Student: The target is a halobacterial output domain-containing protein from Halobellus, possibly just one domain of it: MEYSPRPETVSGAVVSAVADAEDVSPLELTPLASVLDPDALDALFASDSMAIEEVRFDYEGYTVVIDDNRDVTLLE

The starting binder is a nanobody, numbered sequentially along its chain: QVQLVESGGGLVQAGGSLRLSCAASGRTISDLEIGWFRQAPGKEREIVGAINLKINMEYYADSVRGRVTISRDYAQNTVYLQMNSLKPEDTAVYYCAASLDVDVLLPLEPSEYDYWGQGTQVTVSS

Predicted complex (target, then binder):
Amino acid sequence: MEYSPRPETVSGAVVSAVADAEDVSPLELTPLASVLDPDALDALFASDSMAIEEVRFDYEGYTVVIDDNRDVTLLE
Amino acid sequence: QVQLVESGGGLVQAGGSLRLSCAASGRTISDLEIGWFRQAPGKEREIVGAINLKINMEYYADSVRGRVTISRDYAQNTVYLQMNSLKPEDTAVYYCAASLDVDVLLPLEPSEYDYWGQGTQVTVSS
Repeated sequence: MEYSPRPETVSGAVVSAVADAEDVSPLELTPLASVLDPDALDALFASDSMAIEEVRFDYEGYTVVIDDNRDVTLLE
Repeated sequence: QVQLVESGGGLVQAGGSLRLSCAASGRTISDLEIGWFRQAPGKEREIVGAINLKINMEYYADSVRGRVTISRDYAQNTVYLQMNSLKPEDTAVYYCAASLDVDVLLPLEPSEYDYWGQGTQVTVSS
């Protein structure tokens, strides 16, 4: 299944990935903002001055892993 | 007031491993953001990785891609930096630093950290 439109932010990609994994609407998830500041998360990946290999955090029972290509992987 | 003491540094051959410890006192680490930094001779202090222990969020710098892991032991109030596949360019003094500003997701700059350890030397020989 193809998403349209594509999430433009890392925080949106995280919510979309978890919603897909749970097979629910994003509206049924714990809001990401209750776990961390989504704008701050997006800002980490927007900076050209910091080379990021990986960010990890817990959300919705997954370990969310975001790599330097902004690819989101979920670990249980 | 937070006090941090690093340990575990030393001389290791390229390809080897070391585990650094950052023992904290004055506050439980669950209330802290802990950053690991390093400073090689003639260079500015750079971040290696960080952890926000309140939300269990971890960051790793690309310069250590796939070679480091941060872990913690709440009973000992200690954060660890496991370093594997060490290279001569990893030679530096390593510091742990702490911030109490829980509103910052991950402080990545040294100026955002208020408390610093005295550092531990890591030397990687070829």

What is the site like?

Tutor: It spans helices, strands and loops, including target Leu41 and Leu44 in a helical stretch and Glu53 to Phe57 in a strand. All structures and binding effects here are predictions from modelled interfaces, not measurements. Each variant is made from the incumbent, the best design so far, and compared with it.

Student: Binder Leu105, in CDR3, rests against target Ala40 and Leu41. Sort Leu105 to Tyr into a bin: stronger, weaker or unchanged.

Tutor: Weaker, by prediction, with no reliable pose. Tyrosine may be too bulky for that helical surface.

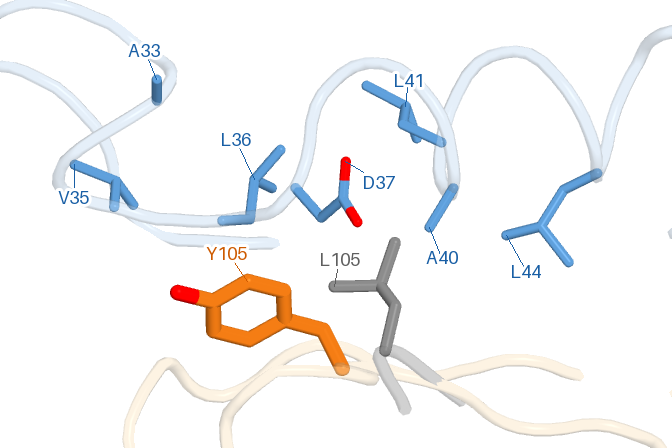
Leu105 to Tyr near target Ala40 and Leu41, with the old side chain gray, the new orange and target residues blue. The close-ups each come from a single predicted structure, whose polar contacts are dashed; the discussion ignores those that don't recur across predictions.

Student: Binder Glu58, in CDR2, makes a backbone hydrogen bond with target Arg56. Would Glu58 to Ile strengthen the grip?

Tutor: No, predicted binding stays roughly level, so Glu remains. Isoleucine keeps that bond, which uses no side-chain atoms.

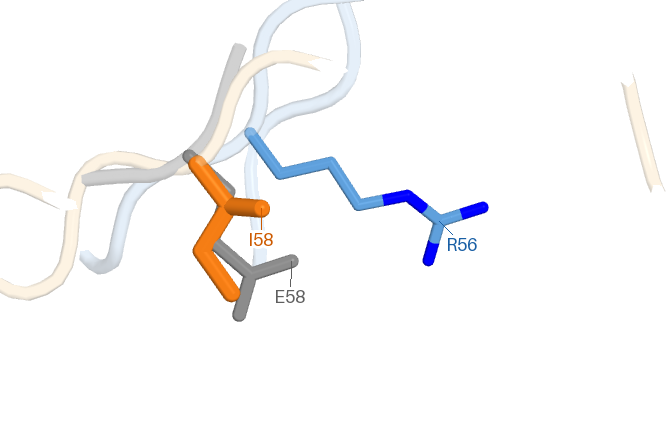
Glu58 to Ile beside target Arg56.

Student: Binder Met57 touches target Val55 and Phe57. Assess whether Met57 to Thr damages binding.

Tutor: It does; predicted binding suffers and the pose is uncertain. Threonine is probably too short and polar for those hydrophobic neighbors.

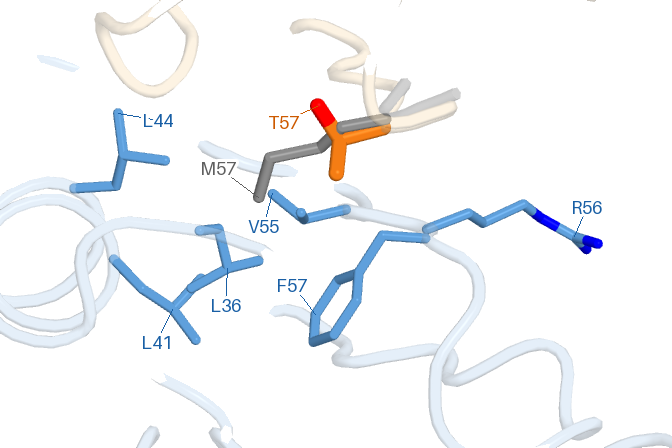
Met57 to Thr, overlaid on the earlier pose, near target Val55 and Phe57.

Student: Binder Asn56 hydrogen-bonds to target Asp58, while binder Tyr59 bonds to target Ala51's backbone and touches Ile52. Do Asn56 to Ser, Tyr59 to Pro and Leu105 to Phe together help or harm?

Tutor: They harm predicted binding, leaving no dependable pose. Proline could disturb the backbone pairing, but no single change can be blamed.

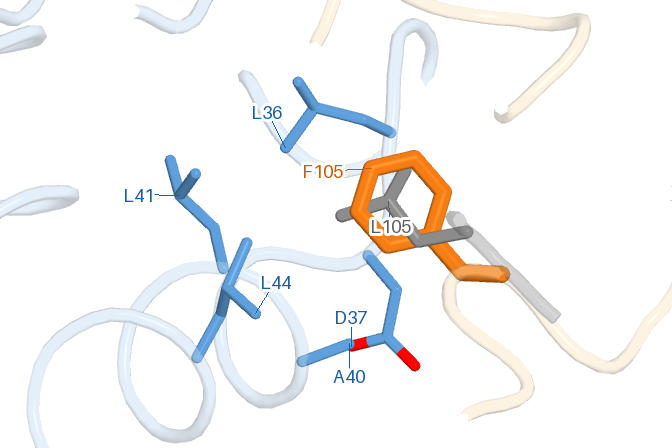
Leu105 to Phe near target Ala40, Leu41 and Leu44.

Student: Might Met57 to Phe, again beside target Val55 and Phe57, bind more poorly?

Tutor: No, it should bind far better, and it becomes the incumbent. The ring keeps those contacts and adds target Leu36, Leu41 and Leu44. It apparently fills a hydrophobic pocket between helix and strand, burying more nonpolar surface.

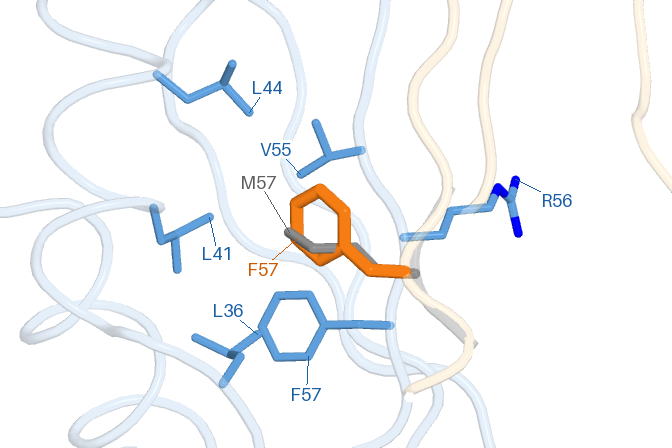
Met57 to Phe among target Leu36, Leu41, Leu44, Val55 and Phe57.

Student: With binder Phe57 in that pocket, which bin takes Phe57 to Ile?

Tutor: Much weaker, as modelled. Isoleucine retains target Val55 and Phe57 but misses the leucines, probably for lack of reach. Neighboring contacts shift too.

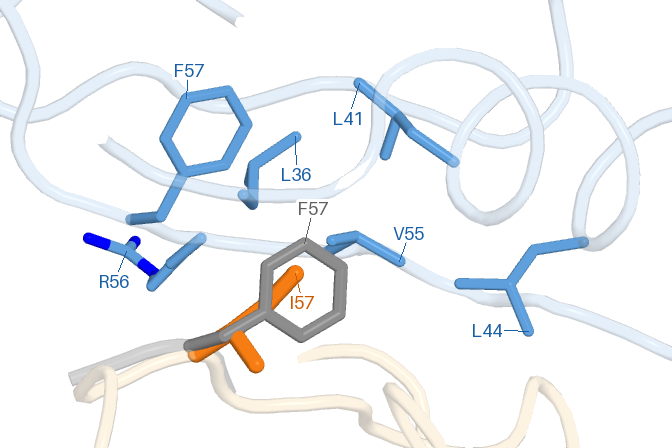
Phe57 to Ile among target Leu36, Leu41, Leu44, Val55 and Phe57.

Student: Would Phe57 to Tyr tighten the hold on that same pocket?

Tutor: No, the predicted grip weakens sharply, with no convincing pose. The added hydroxyl may find neither room nor a hydrogen-bond partner.

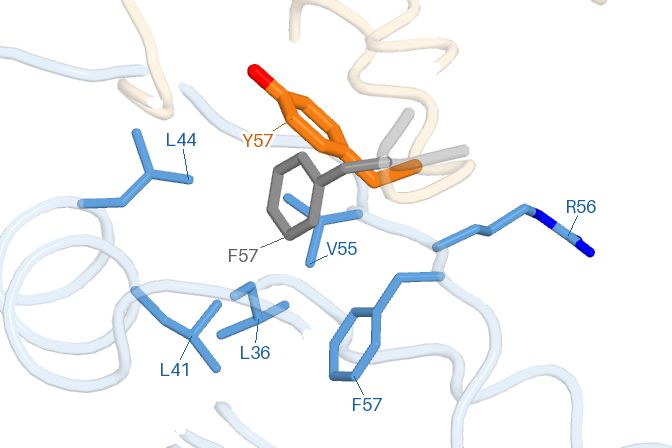
Phe57 to Tyr, overlaid on the earlier pose, near target Leu41, Leu44 and Phe57.

Student: Binder Tyr59 now lies against target Ile52 and Val55. Does Tyr59 to Arg damage binding?

Tutor: Yes, severely in the prediction. Arginine touches target Leu44 and Ile52, while binder Leu105 loses target Leu36 and Leu41. A long, charged side chain seems to unsettle this hydrophobic patch.

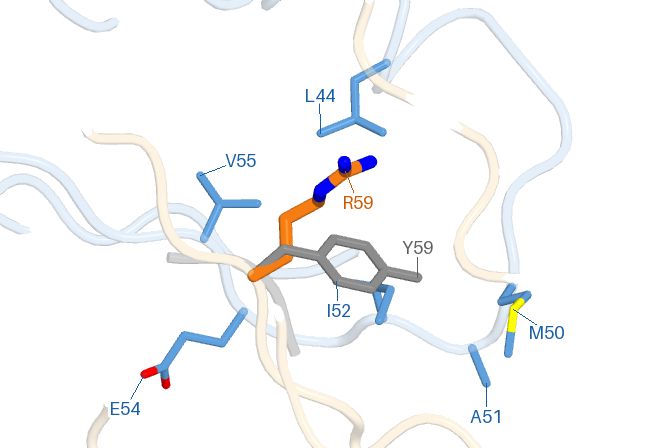
Tyr59 to Arg near target Leu44, Ile52 and Val55.

Student: Binder Ile55 only grazes target Val35 and Leu36. Tell me plainly whether Ile55 to Thr helps or harms.

Tutor: It harms computed binding. Threonine brushes only target Val35. Even slight hydrophobic cover may matter, or isoleucine may support CDR2's shape.

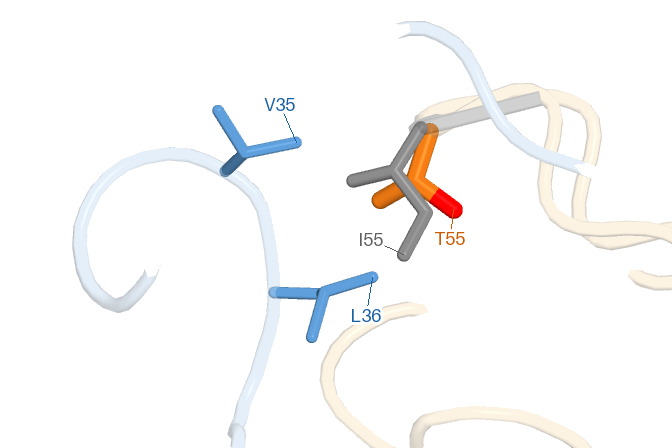
Ile55 to Thr near target Val35 and Leu36.

Student: Binder Leu108 now meets target Leu44. Might Leu108 to Thr bind more poorly?

Tutor: Yes, far poorer binding is expected. Threonine makes no lasting target contact, and binder Tyr59 loses target Val55. Leucine's longer nonpolar side chain probably helps close this edge.

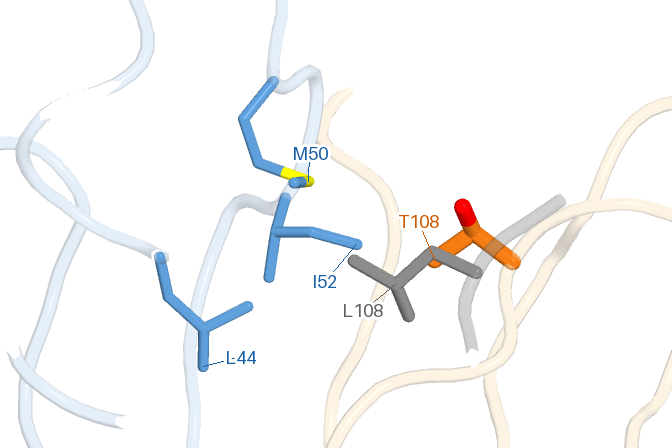
Leu108 to Thr near target Leu44, Met50 and Ile52.

Student: Binder Glu58 still pairs with target Arg56's backbone. Is Glu58 to Leu stronger, weaker or unchanged?

Tutor: Predicted to be much weaker, without a trustworthy pose. The contacts don't explain why isoleucine was tolerated, though that was in an earlier incumbent.

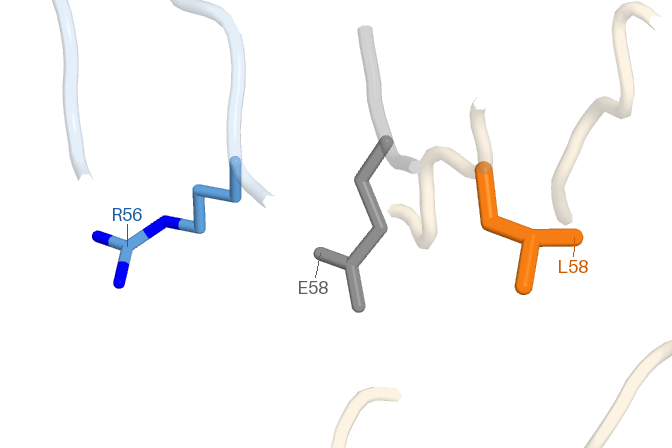
Glu58 to Leu beside target Arg56.

Student: Would binder Phe57 to Leu, in the leucine-lined pocket, strengthen the grip?

Tutor: No, modelled binding falls steeply and the pose is doubtful. Hydrophobicity alone seems insufficient without the ring's size and flat shape.

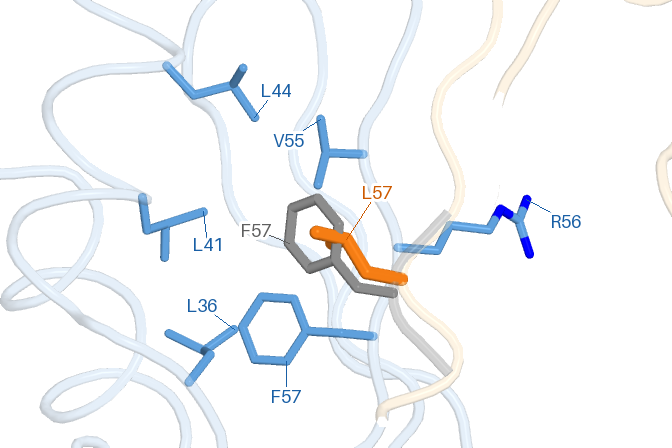
Phe57 to Leu among target Leu36, Leu41, Leu44, Val55 and Phe57.

Student: Assess whether binder Tyr59 to Ile, by target Ile52 and Val55, damages binding.

Tutor: It does; predicted binding drops. Isoleucine keeps only target Ile52, and binder Gly66 loses its backbone hydrogen bond to target Glu53. A branched side chain may fit awkwardly here.

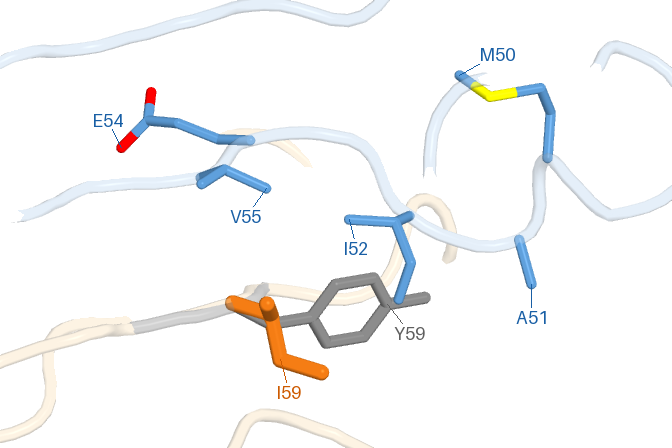
Tyr59 to Ile near target Ile52 and Val55.

Student: Does binder Phe57 to Asp, facing the target's leucines, help or harm?

Tutor: It greatly harms predicted binding, and no clear pose emerges. Burying a charge among nonpolar residues is probably too costly.

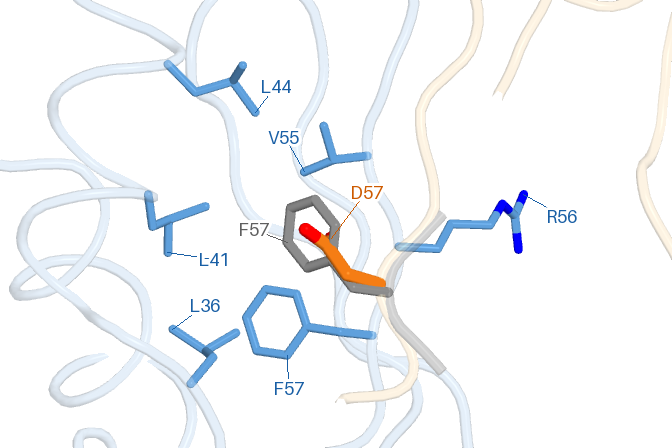
Phe57 to Asp, overlaid on the earlier pose, near target Leu41, Leu44 and Phe57.

Student: Might binder Tyr59 to Ser, again by target Ile52 and Val55, bind more poorly?

Tutor: No, it should bind better, and it becomes the incumbent. Serine keeps target Ile52, binder Arg65 gains a salt bridge to target Glu53, and binder Leu106 reaches target Leu44. A small side chain may let its neighbors settle closer. The Gly66 bond disappears here too, so that loss alone cannot explain isoleucine's result.

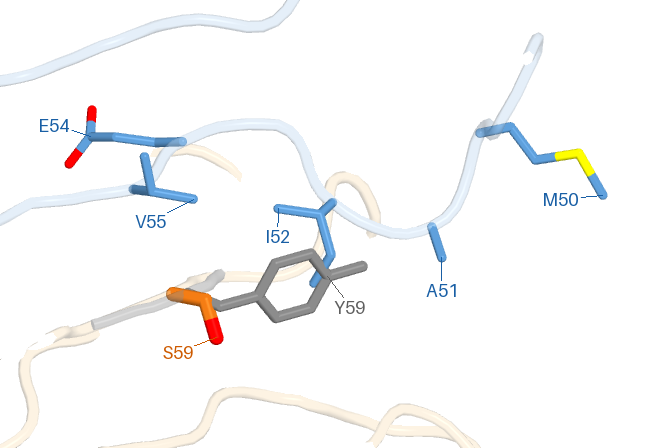
Tyr59 to Ser near target Ile52 and Val55.

Student: Binder Asn56 now skims target Arg56, Phe57 and Asp58. Binder Leu106 touches target Leu44 and Ile52, and binder Pro107 has no persistent contact. Which bin takes Asn56 to Gly, Leu106 to Ile and Pro107 to Ala together?

Tutor: Stronger, by prediction, and all three carry forward. Gly56 skims target Arg56 and Phe57, Ile106 keeps target Leu44, and Ala107 still makes no lasting contact. These contacts don't explain the gain. The loops may sit more comfortably, but no change can be credited alone.

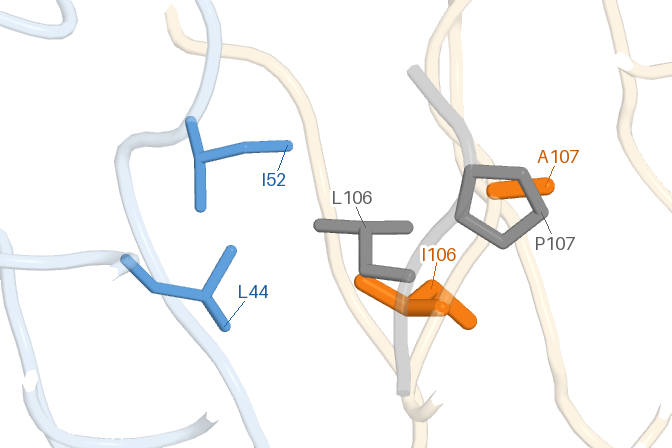
Leu106 to Ile and Pro107 to Ala near target Leu44 and Ile52.

Student: Binder Glu58 now leans on target Arg56 as well as bonding to its backbone. Would Glu58 to Asp strengthen the grip?

Tutor: No, the computed grip is far weaker. The backbone bond survives, but the packing goes. Aspartate has the same charge, so its shorter reach or lower strand preference may be responsible.

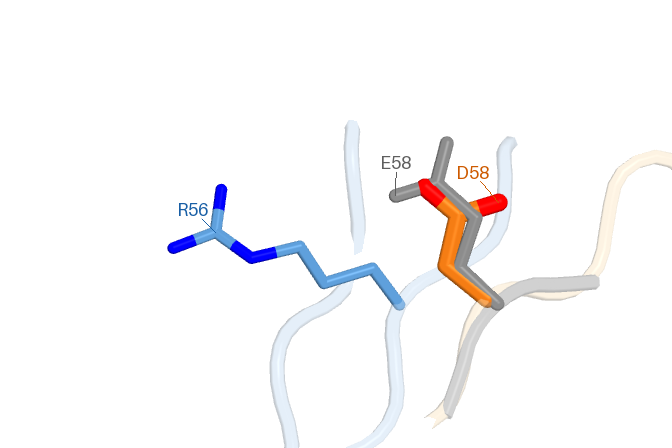
Glu58 to Asp beside target Arg56.

Student: Binder Ile55 grazes target Val35 and Leu36, binder Gly56 skims target Arg56 and Phe57, and binder Leu108 now touches target Ile52. Do Ile55 to Val, Gly56 to Trp and Leu108 to Ile together damage binding?

Tutor: They do; predicted binding suffers badly, with no settled pose. Tryptophan could crowd the loop, but the effects cannot be separated.

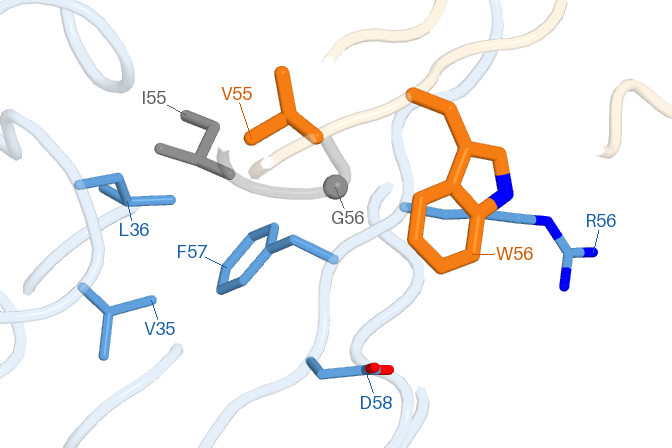
Gly56 to Trp and Ile55 to Val, overlaid on the earlier pose, near target Val35, Leu36, Arg56 and Phe57.

Student: Does binder Ile55 to Gly, at that light contact with target Val35 and Leu36, help or harm?

Tutor: It harms predicted binding greatly, and the pose is unreliable. Glycine removes the hydrophobic cover and, next to binder Gly56, may leave CDR2 too flexible.

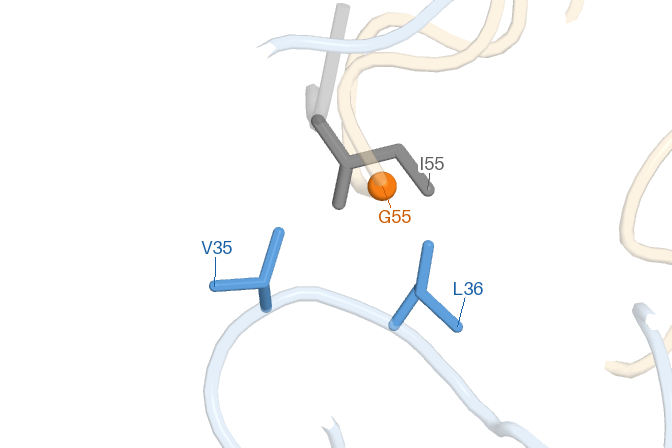
Ile55 to Gly near target Val35 and Leu36.

Student: Which design is best overall?

Tutor: The one combining Met57 to Phe, Tyr59 to Ser, Asn56 to Gly, Leu106 to Ile and Pro107 to Ala. It has a confidently modelled interface and is predicted to bind far better than the start: QVQLVESGGGLVQAGGSLRLSCAASGRTISDLEIGWFRQAPGKEREIVGAINLKIGFESYADSVRGRVTISRDYAQNTVYLQMNSLKPEDTAVYYCAASLDVDVLIALEPSEYDYWGQGTQVTVSS

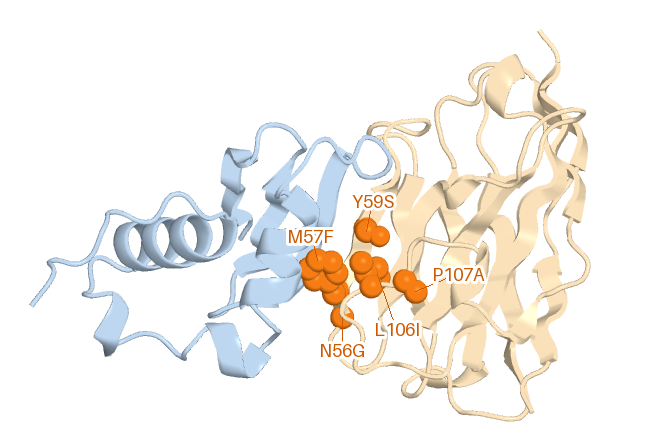
The final complex, with the target pale blue, the binder pale orange and side chains differing from the start as orange spheres.

Student: So what does this target want from a binder?

Tutor: The predictions favor phenylalanine at binder position 57, filling the pocket of target Leu36, Leu41, Leu44, Val55 and Phe57. Around it, they favor aliphatic side chains: binder Leu105, Ile106 and Leu108 covering the helical surface and target Ile52, with Ile55 at the rim.

Backbone hydrogen bonds carry the other side, joining binder Glu58 to target Arg56, binder Tyr60 to target Glu53 and Glu54, and binder Asp62 to target Ala51. Small serine is preferred at binder position 59, and glutamate is the safest choice at 58.

In the binder, the predictions argue against smaller, polar or charged replacements at 57, leucine or aspartate at 58, arginine or isoleucine at 59, tyrosine at 105, and trimming the hydrophobic side chains at 55 or 108.